Reshaping a minibinder against a FixH family protein

Our target is a FixH family protein from a Vulcanimicrobiota bacterium, and the sequence may represent a single domain.

Here is the target: MRHLFVLAAAALLITACNSSKQTTTSGSSSDLSVSTEFSPDPPRQGDETLTITVKDPSGSAVKGASVKIATTMPDMSMTGPRATAQDNGDGTYTAHLRLRYATMWQFDISATGNGKTGVAQVKQDVK

The binder, of 83 residues, starts as: MPEYIVKNAKLGGKEAKVYFPKKTGRLFAIVSIGPEGEIIVEVPEDEDEEDVKDFVYMVKQYYKELFPDKDIKVKVRRVPVNQ

Computed backbone of the complex, before any changes:
Amino acid sequence: MRHLFVLAAAALLITACNSSKQTTTSGSSSDLSVSTEFSPDPPRQGDETLTITVKDPSGSAVKGASVKIATTMPDMSMTGPRATAQDNGDGTYTAHLRLRYATMWQFDISATGNGKTGVAQVKQDVK
Amino acid sequence: MPEYIVKNAKLGGKEAKVYFPKKTGRLFAIVSIGPEGEIIVEVPEDEDEEDVKDFVYMVKQYYKELFPDKDIKVKVRRVPVNQ
């Protein structure tokens, strides 16, 4: 009986965590930590929202950063849209992209703030 | 999606398909199979990049339907326009 309650509570936590916020991180060594969440996740052909979180080496939110996204479609040998993410004022940044083609997409994200730089590269097979 | 007139051709001894949009009647693209099995799309250097992206996507989807188990890669080459 109590194990079933624990499983049900875990299911509720999974449901509560099924919001559009999921973290995809593909960072190399850099001065800033850059992590990315996709909405919808997984991305589909159409409108996509990226939420980027920028932190310094101490794990503190970095506000006022310049956050830029460049996209490519490697399987088509073509470049996609670019964006500058809007500062939300809390160390997160929002960009809107139109993913016009159902193909592999590569997202190159750079953040510059507090005299430091961070990068991330994320690949998504857009359906 | 633009409509195309497609003509089979032999260019330098290789089979190719030549695409002419019905709207303009001008050569838009030459599509062939590369030595590694990749799809090669050659377009005039002055063609609009958004039109080229739509075309490349159409070609990729076409070959994906023909060969659903194959990883379809498309290479794009810009070629000089006629003198």

The target's site has two main parts: a stretch from helical D75 and M76 into a strand at S77 and M78, and a loop running through R100, Y101, A102 and T103, with Q45 nearby. The binder meets it with its first helix and fifth strand. All structures and binding effects here are predictions from modelled interfaces, not measurements.

The starting design is our current lead, and each candidate is built on the lead of the moment. Mutations always refer to the binder.

We begin with D54W, and predicted affinity falls sharply relative to the current lead. On the binder's helix, D54 forms a salt bridge with target R100 and a hydrogen bond to target Y101. Tryptophan is bulky and uncharged, which plausibly explains why the candidate has no reliable binding pose.

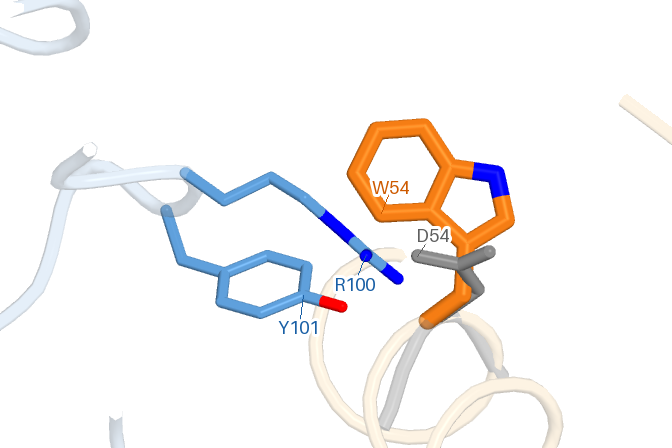
D54W overlaid on the earlier pose near R100 and Y101, with the old side chain gray, the new one orange and target residues blue. Throughout, dashed lines are the polar contacts of just the one model drawn; the text follows the consensus of the predictions, so the two can differ.

The candidate with V56K and Y57F probably binds much worse. Both helix residues lie against target M76, and Y57 also reaches target Y101 and A102. No dependable pose emerges. A charge beside methionine could be costly, as could the missing hydroxyl, but we cannot separate the two.

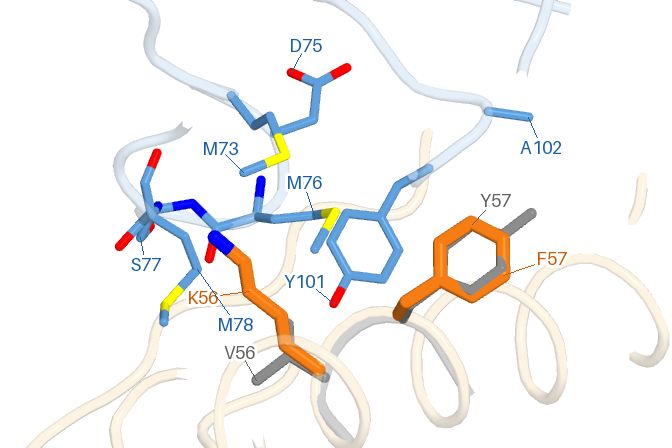
V56K and Y57F overlaid on the earlier pose near target M76, Y101 and A102.

Carrying E49L and D54W, the binder is severely impaired in predicted binding, and its placement is uncertain. Helix residue E49 only grazes target M78. A leucine there evidently cannot rescue D54W, which already fares badly alone.

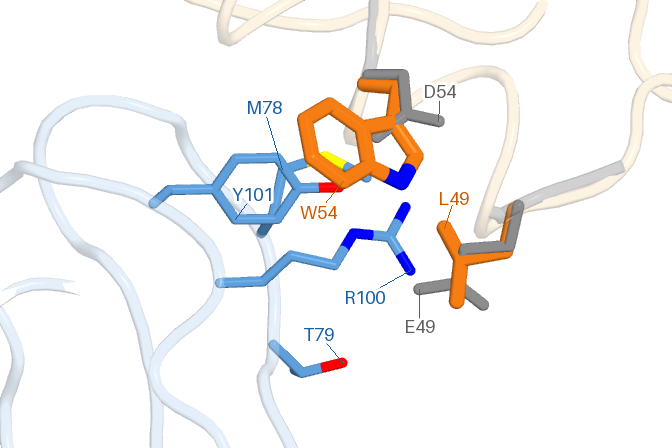
E49L and D54W overlaid on the earlier pose near target M78, R100 and Y101.

For this binder, E50Q with V74Y is expected to hinder binding greatly. Helix residue E50 makes another salt bridge to target R100, while strand residue V74 hydrogen-bonds through its backbone to target D75 and S77. Either neutralizing the acid or crowding the strand might explain the lack of a convincing pose.

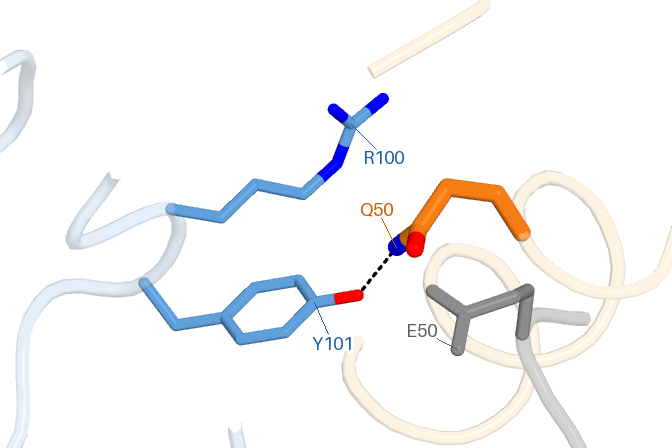
E50Q near target R100 and Y101.

With Y57L, computed affinity declines steeply, leaving no trustworthy pose. Leucine is hydrophobic too, but probably lacks the reach and flat surface that let tyrosine span target M76, Y101 and A102.

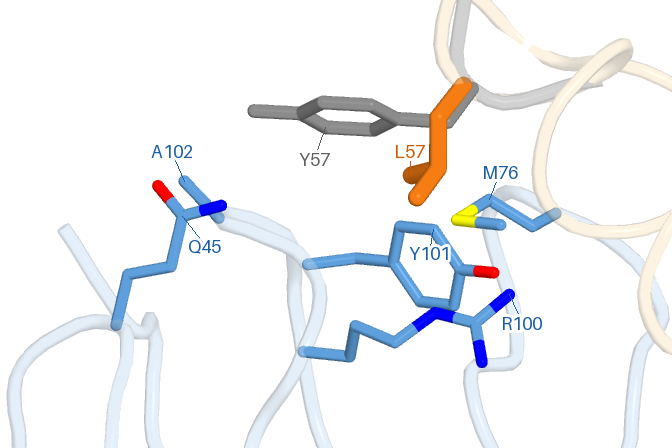
Y57L overlaid on the earlier pose near target M76, Y101 and A102.

If E49W goes ahead, the current lead is predicted to remain by far the better binder. The glutamate's faint contact with target M78 does little to explain why the pose becomes unreliable. Perhaps the large ring does not fit, or the charge matters indirectly.

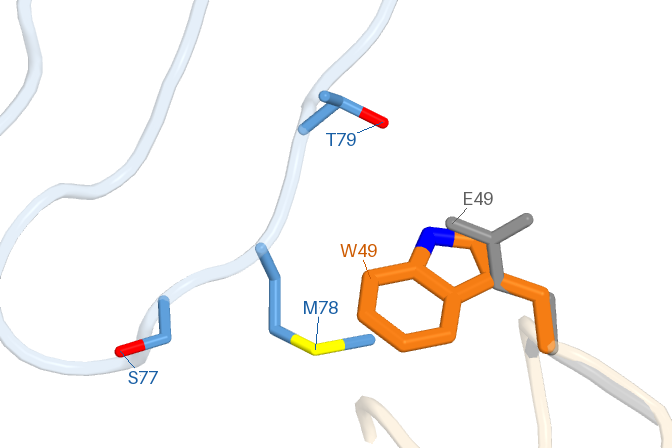
E49W overlaid on the earlier pose near target S77, M78 and T79.

Next is D54V, and predicted affinity drops far below the current lead's, with no secure pose. Valine is close to aspartate in size, so bulk is an unlikely explanation here. What it shares with tryptophan is the absence of a carboxylate for target R100 and Y101.

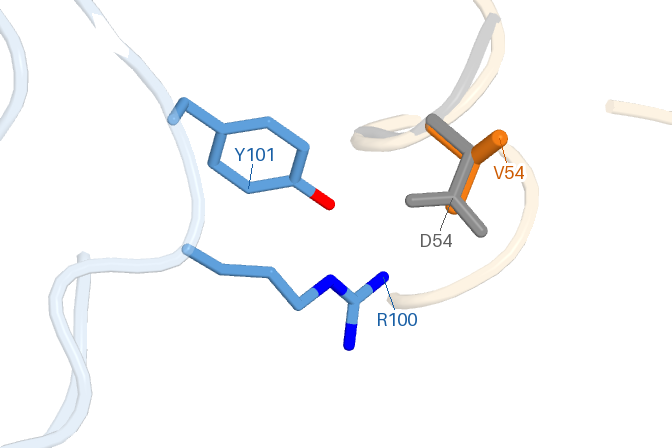
D54V overlaid on the earlier pose near target R100 and Y101.

The K53E and V56E candidate probably binds far more weakly. Helix residue K53 rests on target M78 and Y101 and hydrogen-bonds to the backbone of target T79, while V56 covers target M76. The model cannot place this candidate with confidence; two acids may be ill suited to so hydrophobic a surface.

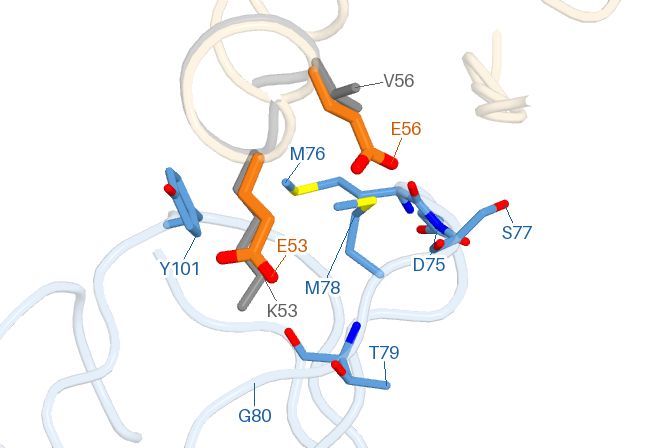
K53E and V56E overlaid on the earlier pose near target M76, M78, T79 and Y101.

Carrying V74I, the binder improves in predicted binding, and this becomes the current lead. The backbone hydrogen bonds to target D75 and S77 persist, so the contacts offer no clear explanation. Isoleucine keeps the branched shape that suits a strand, and its extra carbon may fill space near target M76.

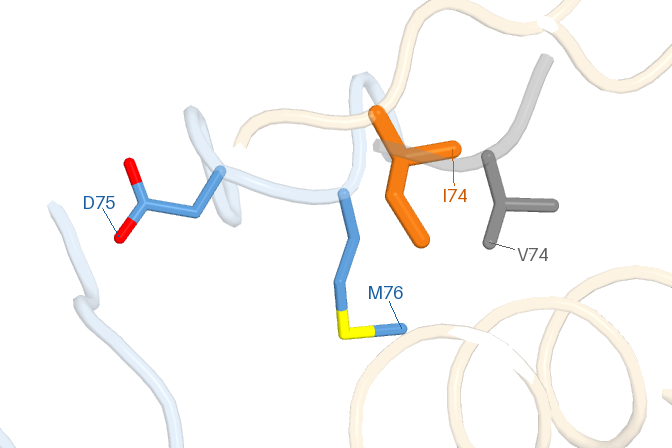
V74I near target D75 and M76.

Together, V56I and K73M are expected to hinder binding severely, and no credible pose results. Isoleucine adds a little bulk against target M76, while methionine cannot reproduce the salt bridge from strand residue K73 to target D75. The lost charge is a natural suspect, though it is not tested alone.

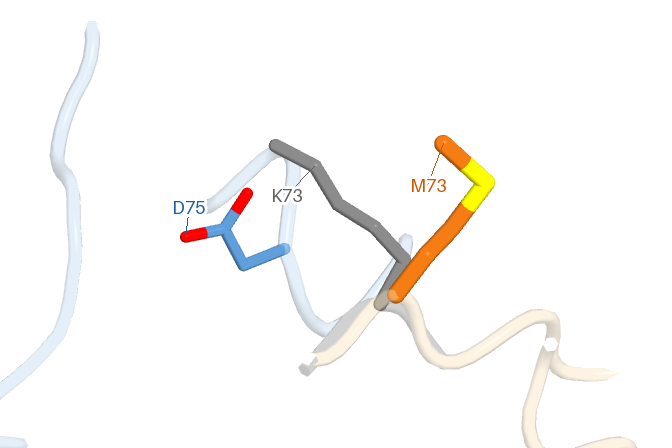
K73M overlaid on the earlier pose near target D75.

With E50S, computed affinity falls a long way and the pose is unresolved. Short, neutral serine cannot form glutamate's salt bridge to target R100. Like the earlier candidate containing E50Q, this suggests that the charge matters.

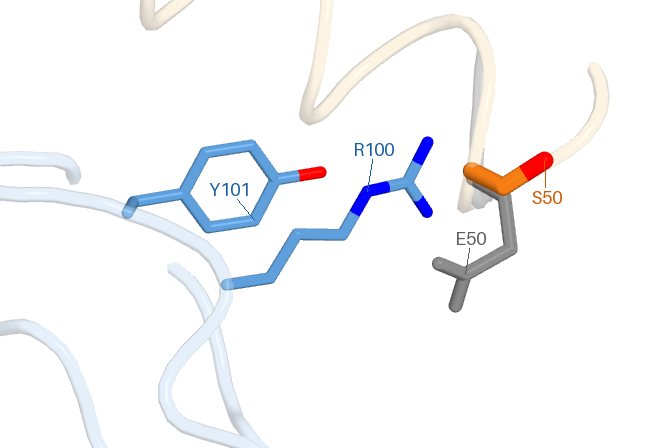
E50S overlaid on the earlier pose near target R100 and Y101.

If we make K53A, the current lead is predicted to be outperformed, so we carry it forward alongside V74I. Alanine still touches target Y101, but gives up lysine's contact with target M78 and its hydrogen bond to target T79. Binder K73 also stops packing against target D75. Fewer contacts can thus be better, perhaps because a small side chain lets the helix settle without confining a flexible, charged lysine.

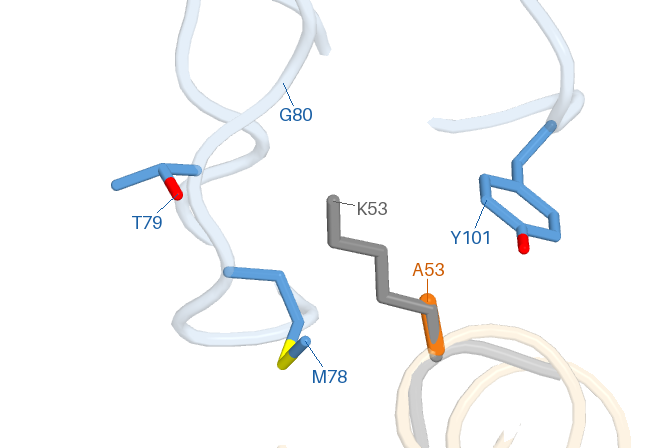
K53A near target M78, T79 and Y101.

Now take Y57F with Q61V: predicted affinity is greatly reduced, and the pose is doubtful. Phenylalanine keeps the ring that faces target M76, Y101 and A102, while helix residue Q61 only brushes target A102. Both candidates containing Y57F fare badly, hinting at a role for the hydroxyl, but each carries a second mutation.

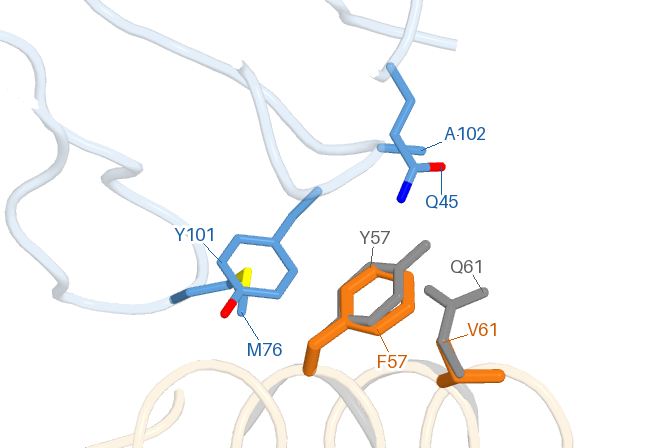
Y57F and Q61V near target Q45, M76, Y101 and A102.

The V18A candidate probably binds about as well as the current lead, and is not kept. On the binder's second strand, neither valine nor alanine makes lasting contact with the target.

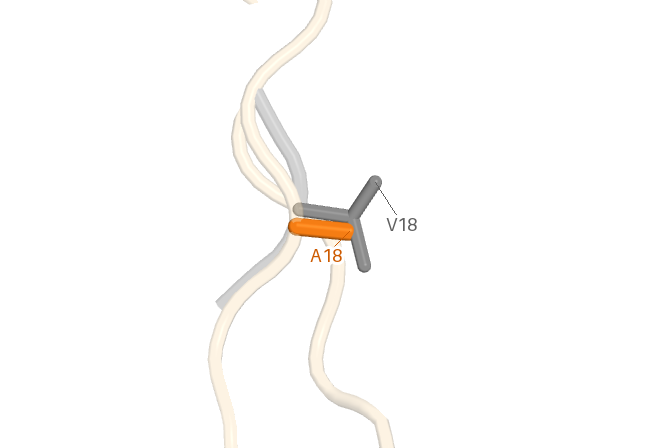
V18A, with no target residue close enough to be drawn.

Carrying A53L, the binder is impaired in predicted binding. Leucine reaches target M73 and M78 as well as Y101, and binder K60 and K73 gain packing against target M76 and D75, respectively. However, binder D54 loses a backbone hydrogen bond to target Y101. As with lysine, the larger side chain may keep the helix from seating well.

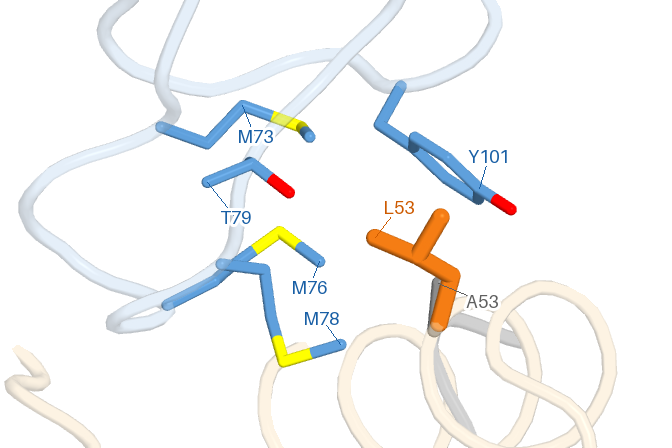
A53L near target M73, M78 and Y101.

The combination of V56Y and Y57M is expected to hinder binding greatly. Here the binder adopts a different pose. Y56 lies against target D75, M76 and T103 and hydrogen-bonds to T103, while M57 keeps target M76 and Y101 but loses A102. The new contacts apparently do not compensate for the rearrangement.

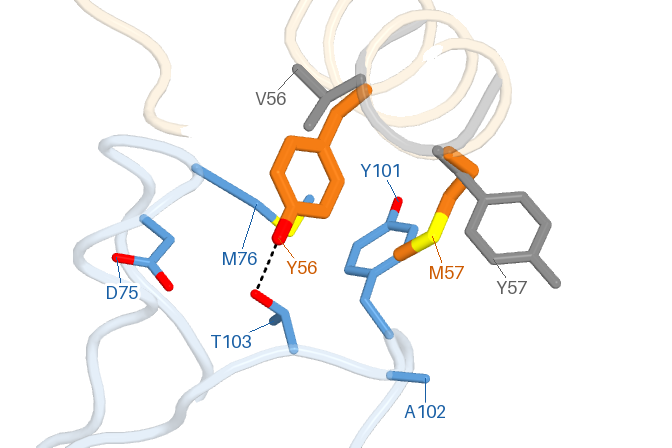
V56Y and Y57M near target D75, M76, Y101 and T103, with the old binder overlaid on the new pose.

With K75S and V76P, computed affinity is on par with the current lead, which stays. On the binder's strand, serine skims target S77 as lysine did, and proline keeps valine's contacts with target S77 and M78. Binder A53 and V56 now touch target M78, and binder Y57 hydrogen-bonds to the backbone of target A102, without a clear net benefit.

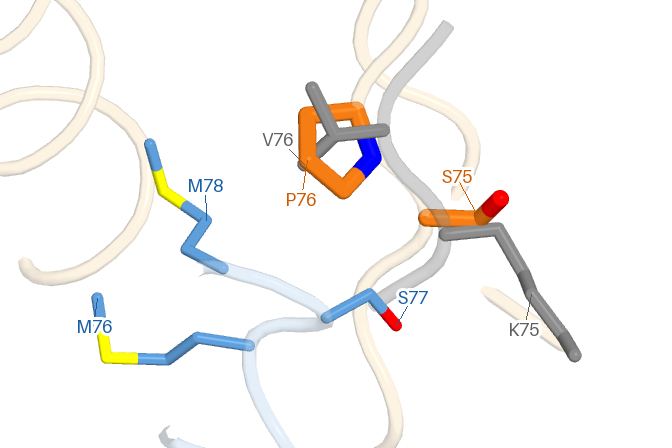
K75S and V76P near target M76, S77 and M78.

If K60Y and V76P go ahead, the current lead is predicted to be surpassed, and we keep both. Helix residue K60 had only fleeting contact with target D75, M76 and T103; tyrosine lies against all three and hydrogen-bonds to T103. Proline retains target S77, but both it and binder V52 lose target M78. The extra contacts from binder A53, V56 and Y57 reappear, suggesting that they follow the proline. The tyrosine is a plausible source of the gain, although it is never tested alone.

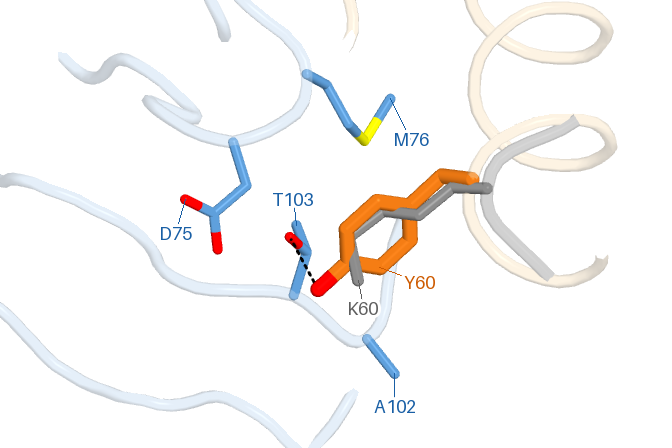
K60Y near target D75, M76, A102 and T103.

The best design therefore carries K53A, K60Y, V74I and V76P. It has a confidently modelled interface and is predicted to bind far better than the start.

Its sequence is: MPEYIVKNAKLGGKEAKVYFPKKTGRLFAIVSIGPEGEIIVEVPEDEDEEDVADFVYMVYQYYKELFPDKDIKIKPRRVPVNQ

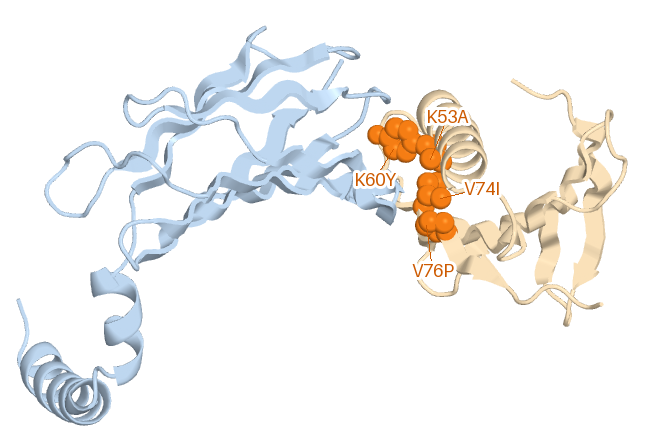
The final complex, with the target pale blue, the binder pale orange and side chains that differ from the start as orange spheres.

So what does this target want? The predictions favor an acid at binder position 54, for target R100 and Y101. They also favor keeping binder E50, although its salt bridge is not among the final design's main contacts. Across target M76, M78 and Y101, they favor a binder helix with a small residue at 53, a compact hydrophobic one at 56 and tyrosine at 57. Another tyrosine at 60, introduced together with proline at 76, extends the interface to target T103.

On the binder's strand, the favored design has lysine at 73 opposite target D75, and isoleucine at 74, which keeps the backbone hydrogen bonds and packs against target M76. The predictions argue against removing the acids at 50 and 54, enlarging 53, replacing Y57 or putting tryptophan at 49. Charges at 56 also look unpromising, though that evidence comes only from paired mutations.